A nanobody against a bacterial PemK/MazF toxin

A leucine on one strand of our target served as two kinds of handle: its backbone took a hydrogen bond from the starting nanobody, while aromatic side chains leaned against it. That target was a bacterial type II toxin-antitoxin system toxin of the PemK/MazF family. All structures and binding effects here were calculated, and would need checking in the laboratory.

The target sequence was: MPSATFEPGTLVVVPFPFTDSATTKRRPAVVLSSAAFNSTNGHVILAMITTAKHSSWTGDMPIRDWKKCGLPQPCIVRPKVFTLDLRFVERALGKLTPRDAIAFRSVINDTVMNHWSGN

The starting nanobody was: QVQLQESGGGLVQAGGSLRLSCAASGTISSSYAMGWYRQAPGKEREFVATINGNGFTAYADSVKGRFTISRDNAKNTVYLQMNSLKPEDTAVYYCAVENGFNYEFEYWGQGTQVTVSS

Predicted structure:
Amino acid sequence: MPSATFEPGTLVVVPFPFTDSATTKRRPAVVLSSAAFNSTNGHVILAMITTAKHSSWTGDMPIRDWKKCGLPQPCIVRPKVFTLDLRFVERALGKLTPRDAIAFRSVINDTVMNHWSGN
Amino acid sequence: QVQLQESGGGLVQAGGSLRLSCAASGTISSSYAMGWYRQAPGKEREFVATINGNGFTAYADSVKGRFTISRDNAKNTVYLQMNSLKPEDTAVYYCAVENGFNYEFEYWGQGTQVTVSS
Repeated sequence: MPSATFEPGTLVVVPFPFTDSATTKRRPAVVLSSAAFNSTNGHVILAMITTAKHSSWTGDMPIRDWKKCGLPQPCIVRPKVFTLDLRFVERALGKLTPRDAIAFRSVINDTVMNHWSGN
Repeated sequence: QVQLQESGGGLVQAGGSLRLSCAASGTISSSYAMGWYRQAPGKEREFVATINGNGFTAYADSVKGRFTISRDNAKNTVYLQMNSLKPEDTAVYYCAVENGFNYEFEYWGQGTQVTVSS
């Protein structure tokens, strides 16, 4: 069983499209949720990673240090956020560097949090 | 086409150590992950350890601190040093190599038996 507590910024391998099909493909994703959330709820909040060649969303964030993260080719983090049962997280690949983590936090702020208000 | 050959399994007393080796034939990108899985009788195959091309390692919680994965890219070989073995570690251990483009372990060895007696 892989570690039950992933730190935010950890890159992991997950099934995609998260179905019960035996033909499930595998994708990298970055952990967004805190280790405390993950262990308490048995679930993890993630953002999808895809190849830079297939970047097509506004808000796709290039991973500048993709080699240090354990990725085999240039990739982006997409603000395609989802929650997954920890049992489906297959393994860790690496971690975002601080500058890439900061850049993705800015993407989430611009896309989601800065628009989230009581107005 | 890649073929994997495990070695180093056997019978050992609890508290003992074993070192597993897995040599890959054929050409494997140094960026591909290599790893170990195990399957005990009546249980599903479970993750043990992986090592990525950049040297990042990940371990199952049940083996952290006791097992160490390493690789020799010049020899296309991955190793699993298993210390402080417990009867619960008894299983067939499988070597695996990832196809990095799809993040799946595509190539598997036939396995080597590890038996830990109490």

Residues were numbered sequentially along each chain, without an antibody numbering scheme. The leucine was the toxin's Leu93. The binder's CDR2 lay along it and its neighbors Ala92 and Gly94, and reached a helix bearing Lys67 and Lys68. From CDR3, Glu98 formed a salt bridge with the toxin's Arg91, while framework residues met the toxin's N terminus. Every mutation was made in the binder, and each mutant was built on, and compared with, the best design so far.

The first mutant combined p.Ala33Val in CDR1 with p.Asn54Tyr and p.Ala58Leu in CDR2, and predicted affinity increased. The pose shifted, with Val33 now against the toxin's Leu93. Tyr54 lay along the toxin's Lys67 and Lys68, whose backbone the asparagine had hydrogen bonded. Leu58 kept the old contact with the toxin's Ala92 and reached Ala4 and Phe6 as well. Broader nonpolar contact may have helped, though no single mutation could claim the credit. All three were carried forward.

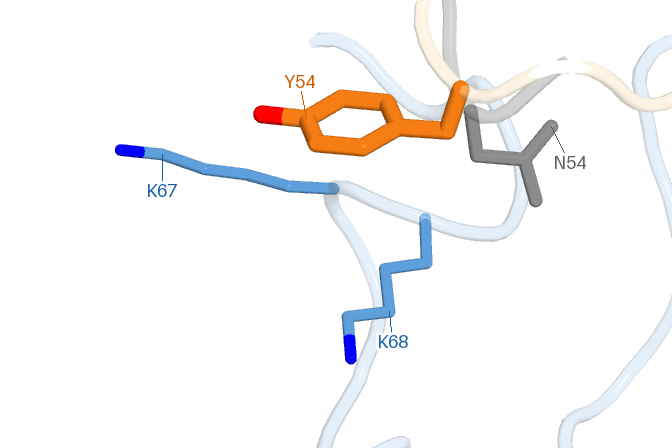
The p.Asn54Tyr site beside the toxin's Lys67 and Lys68, with the old binder laid onto the new pose, the old side chain gray, the new one orange and target residues blue. Here and below, any dashes link polar atoms that lie close in one sampled model; a bond that most other predictions lack is treated as absent in the text.

Reversing one of them, p.Tyr54Asn, gave a large predicted loss. The ring that had rested on the toxin's Lys67 and Lys68 was gone, and the binder could no longer be placed reliably. In this background, the pose apparently depended on it.

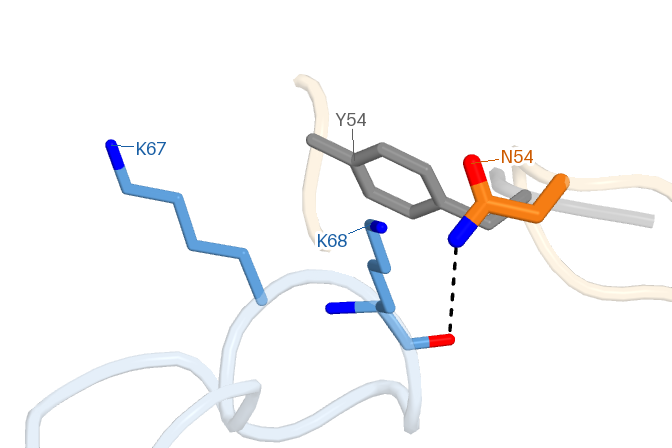
The p.Tyr54Asn mutation with the toxin's Lys67 and Lys68.

In CDR3, p.Asn102Asp was disfavored by the calculation. Both side chains only grazed the toxin's Arg26. A negative charge near an arginine might sound attractive, but no salt bridge appeared, and the contacts left the loss unexplained.

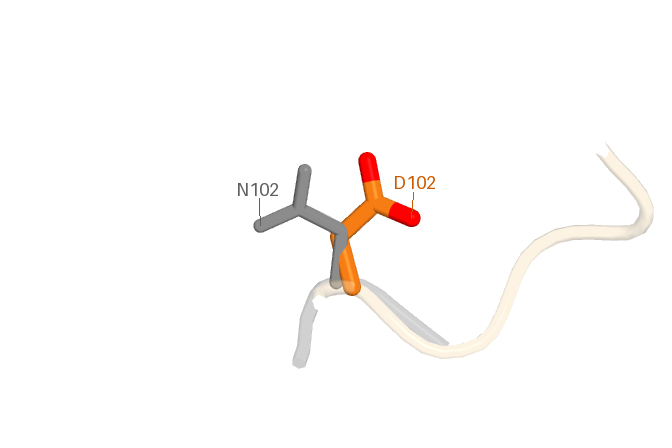
The p.Asn102Asp mutation, with no target residue near enough to be drawn.

With p.Thr50Ala, p.Asn52Tyr and p.Tyr59Phe together in CDR2, predicted affinity was much lower. No dependable pose emerged. Thr50 and Tyr59 had only brushed the toxin, whereas Asn52 had hydrogen bonded to the backbone of its Lys68 and Leu93. Trading that small amide for a bulky ring was a plausible cause, though not an isolated one.

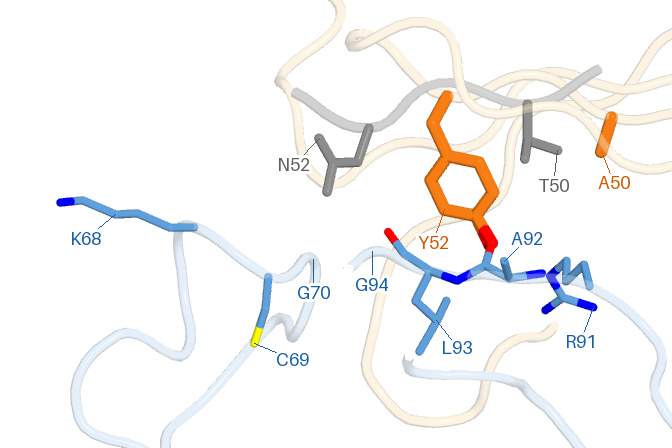
The p.Asn52Tyr and p.Thr50Ala mutations with the toxin's Lys68 to Gly70 and Arg91 to Gly94.

Three CDR2 aromatics then became leucine, through p.Tyr54Leu, p.Phe56Leu and p.Tyr59Leu, and predicted affinity decreased sharply. The placement again became uncertain. Tyr54 had covered the toxin's helix lysines, and Phe56 its strand from Ala92 to Lys95. Leucine kept the hydrophobic character, but perhaps could not replace the broad, flat face of a ring.

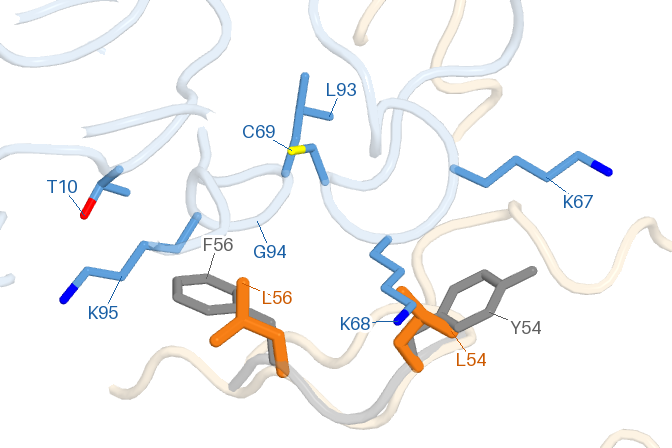
The p.Phe56Leu and p.Tyr54Leu mutations, laid onto the earlier pose, with target residues including Lys67, Lys68 and Leu93 to Lys95.

On its own, p.Tyr59His in CDR2 brought a predicted gain. Histidine, like tyrosine, made only glancing contact with the toxin's Ala4, so the contacts offered no reason for the preference. His59 joined the best design so far.

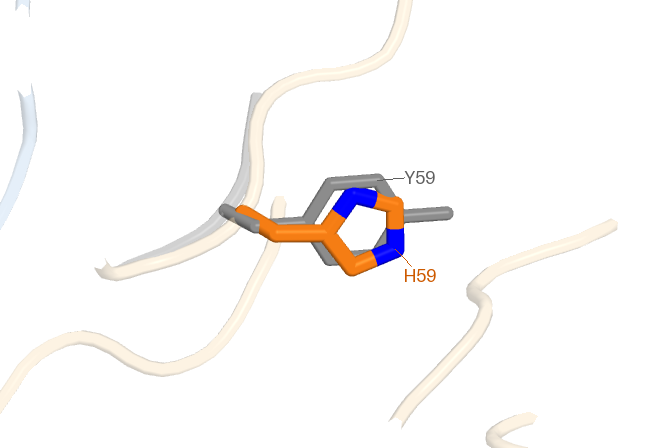
The p.Tyr59His mutation, with no target residue within drawing distance.

A CDR3 mutant carrying p.Gly100Trp, p.Phe101Val and p.Asn102Gln was strongly disfavored by the calculation. Trp100 settled against the toxin's Pro72, but Val101 lost the phenylalanine's hold on Pro72 and Gln73, and Gln102 still only skimmed Arg26. Over in CDR2, Phe56 came away from the toxin's Ala92 and Leu93. Reshaping one loop seemed to have disturbed another.

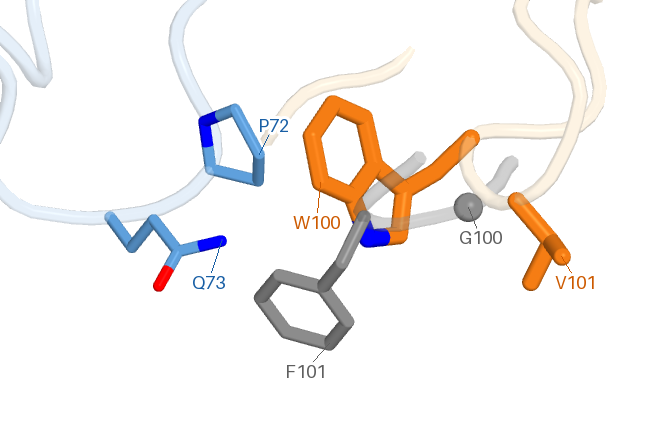
The p.Gly100Trp and p.Phe101Val mutations with the toxin's Pro72 and Gln73.

Next came p.Ser31Arg, p.Tyr54Thr and p.Glu104Gln, one in each CDR, and predicted affinity was far lower. Thr54 hydrogen bonded to the toxin's Lys68 backbone and Gln104 drew closer to its Arg26, while Arg31 made only faint contact with its Lys67 and Leu71. However, Asn52 lost its bond to the toxin's Lys68, and Phe56 left its Thr10 and Ala92. Adding positive charge and removing negative charge may also have suited this basic surface poorly.

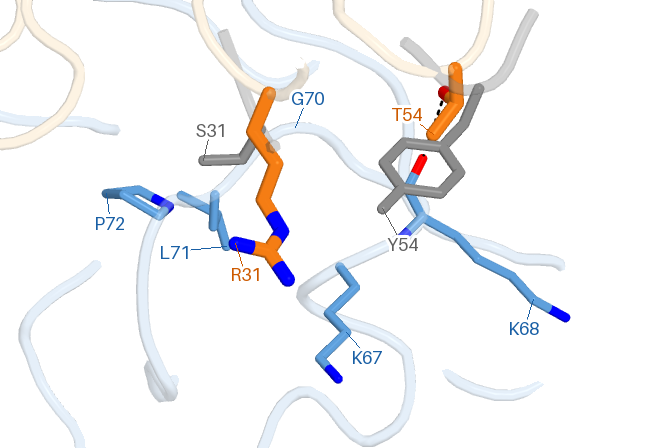
The p.Tyr54Thr and p.Ser31Arg mutations with the toxin's Lys67, Lys68 and Gly70 to Pro72.

Tested alone, p.Tyr54Leu produced a large predicted loss. With the ring removed from the toxin's Lys67 and Lys68, no convincing pose remained. Leucine offered neither an aromatic face nor a side-chain hydrogen bond, which may explain why it failed to stand in.

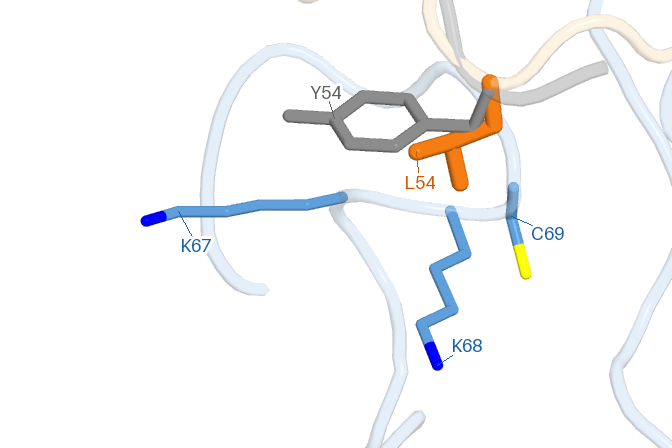
The p.Tyr54Leu mutation, laid onto the earlier pose, with the toxin's Lys67, Lys68 and Cys69.

Predicted affinity decreased steeply with the CDR2 pair p.Phe56Thr and p.Thr57Leu. The calculation could not settle on a placement. Thr57 had made no consistent contact, whereas Phe56 had spanned the toxin's Thr10 and Ala92 to Lys95. Suspicion therefore fell on the missing ring, although the two mutations were not separated.

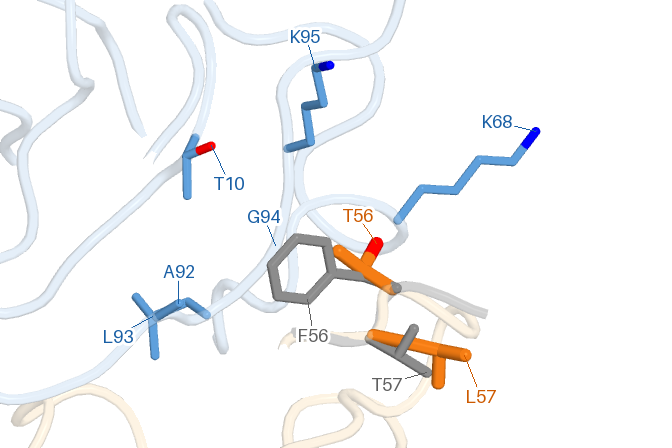
The p.Phe56Thr and p.Thr57Leu mutations, laid onto the earlier pose, with target residues including Thr10 and Ala92 to Lys95.

We then met p.Tyr54Asn again, now with p.Glu106Pro in CDR3, and the pair was favored by the calculation. Asn54 hydrogen bonded to the toxin's Lys67 backbone and lay against Lys68. Pro106 rested on the toxin's Arg91, where the glutamate had made no lasting contact, and the binder's Thr50 gained a bond to the toxin's Ala92 backbone. The same asparagine had fared badly before His59 and Pro106 were present, so its value evidently depended on context. Proline might have steadied CDR3, but was never tested alone. Both mutations were kept.

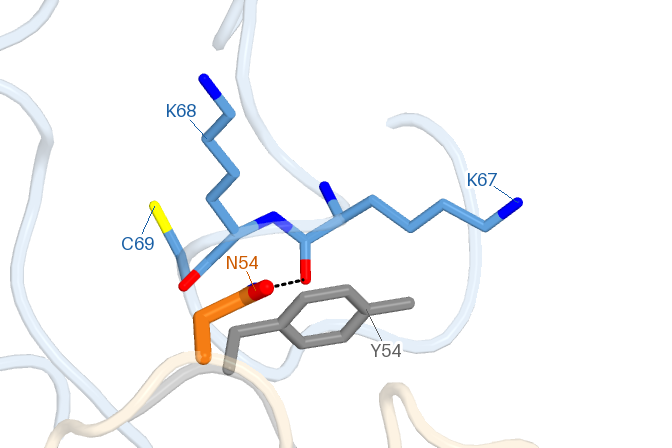
The p.Tyr54Asn mutation with the toxin's Lys67, Lys68 and Cys69.

For p.Ser31Thr in CDR1 with p.Leu58Tyr in CDR2, the result was a large predicted loss. Thr31 moved against the toxin's Lys67, and Tyr58 added its Arg91 and Ala92 to the existing Phe6 contact. Yet the binder's Val33 lost the toxin's Gly70 and Leu93, and its Phe47 lost Ala4. The larger side chains may have gained local contact at the expense of the overall fit.

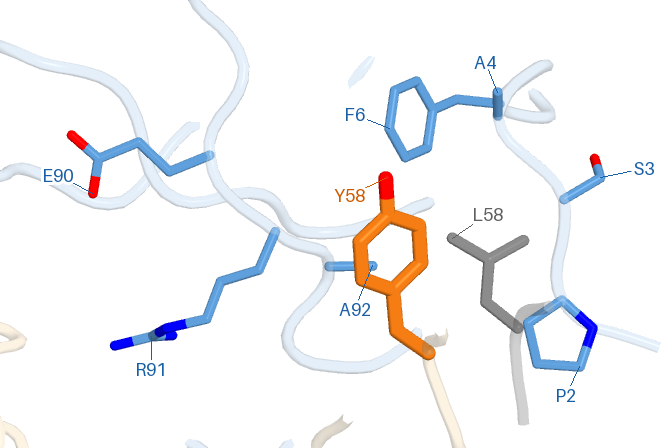
The p.Leu58Tyr mutation with target residues including Phe6, Arg91 and Ala92.

Trimming a CDR3 ring with p.Phe101Ala left predicted affinity much lower. Phenylalanine had rested on the toxin's Pro72, and alanine made no stable contact. The binder's Tyr103 moved onto that proline, but its Thr50 lost the toxin's Ala92. Aromatic rings pair well with proline, and such a role would fit the earlier loss with Val101 too.

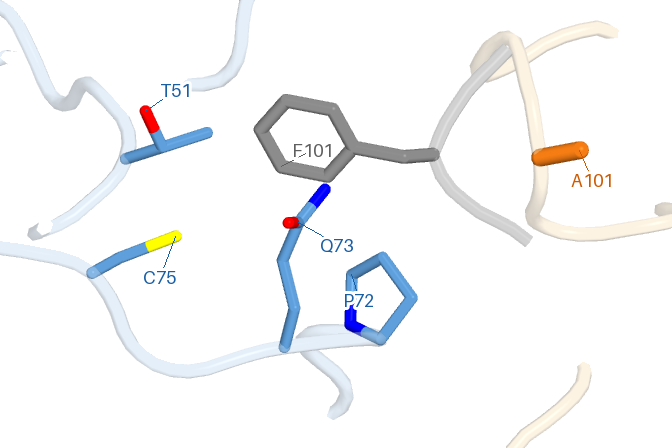
The p.Phe101Ala mutation with the toxin's Thr51, Pro72, Gln73 and Cys75.

The single CDR2 mutation p.Asn52Val was heavily disfavored by the calculation. No trustworthy pose was found. Valine, though similar in size, could not make the asparagine's hydrogen bond to the toxin's Leu93 backbone, which suggested that this bond helped locate the loop.

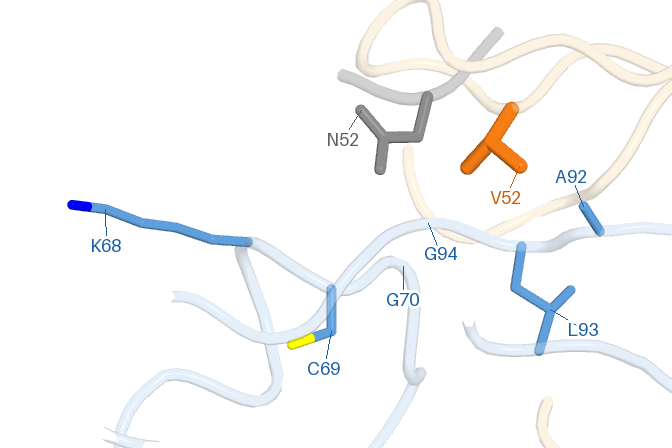
The p.Asn52Val mutation with the toxin's Lys68 to Gly70 and Ala92 to Gly94.

With p.Leu58Lys, also in CDR2, predicted affinity decreased greatly. Leucine had sat against the toxin's Phe6, and with lysine the placement became unreliable. A charged group was probably unwelcome in that nonpolar corner.

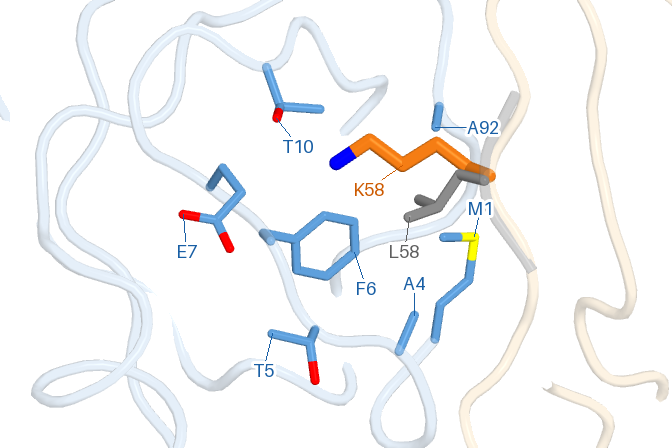
The p.Leu58Lys mutation, laid onto the earlier pose, with target residues including Ala4, Phe6 and Ala92.

Restoring the original CDR1 residue through p.Val33Ala gave a predicted gain. Alanine gave up the toxin's Gly70 but still met Leu93. The binder's Ser31 and Tyr32 now lay against the toxin's Lys67 and Pro72 respectively, although Thr50 lost its hydrogen bond to the toxin's Ala92. The smaller side chain may have let CDR1 sit closer. This became the best design so far.

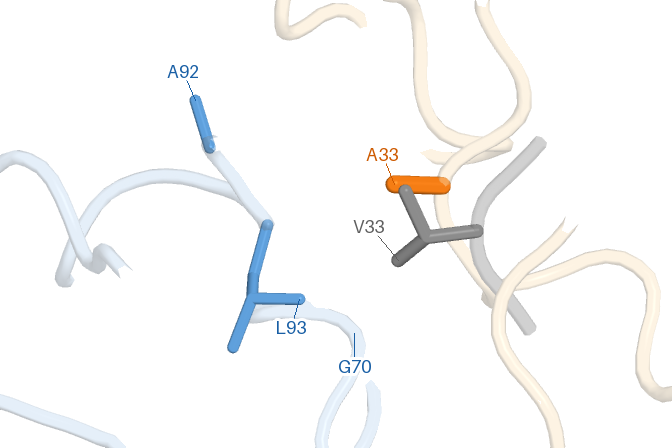
The p.Val33Ala mutation with the toxin's Gly70, Ala92 and Leu93.

After p.Asn52Asp in CDR2, predicted affinity was far lower. The binder had no reliable placement. Aspartate has nearly the shape of asparagine but cannot donate a side-chain hydrogen bond. Together with the valine result, this suggested that the toxin's Leu93 backbone needed a compact donor.

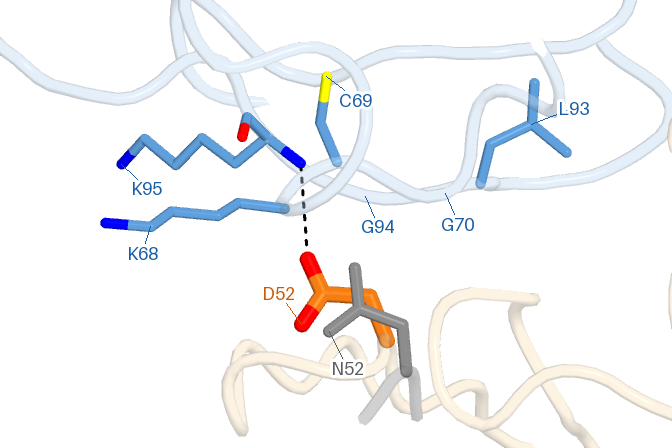
The p.Asn52Asp mutation with the toxin's Lys68 to Gly70 and Leu93 to Lys95.

The best design overall was the mutant that had restored Ala33. It differed from the start only by p.Ala58Leu, p.Tyr59His and p.Glu106Pro, yet its predicted affinity was much higher and its interface was modelled with confidence.

Its sequence was: QVQLQESGGGLVQAGGSLRLSCAASGTISSSYAMGWYRQAPGKEREFVATINGNGFTLHADSVKGRFTISRDNAKNTVYLQMNSLKPEDTAVYYCAVENGFNYEFPYWGQGTQVTVSS

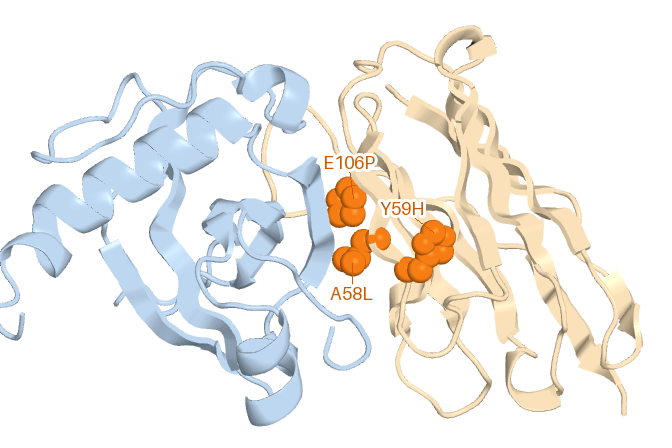
The final complex, with the toxin pale blue, the binder pale orange and side chains that differ from the start as orange spheres.

So what did this toxin want? The predictions favored a binder centered on its strand from Arg91 to Lys95, with Asn52 hydrogen bonding to the Leu93 backbone, a ring at binder position 56 across the strand, and a small alanine at 33. They favored leucine at 58 against the toxin's Phe6, histidine at 59 for reasons unseen, and phenylalanine at 101, although that ring was not among the final modelled contacts. Position 54, facing the toxin's helix lysines, took tyrosine or asparagine depending on context, with asparagine favored alongside Pro106 on the toxin's Arg91. The binder's Glu98 salt bridge to Arg91, Tyr103 against the toxin's Val13, Pro28 and Leu93, and Phe47 and Asp61 at its N terminus also carried the modelled interface, but were never varied.

The predictions argued against losing the amide at binder position 52, shrinking the rings at 56 or 101, and placing leucine at 54, lysine at 58 or aspartate at 102. They also warned against adding bulk for new local contacts when the existing hold on the strand was the price.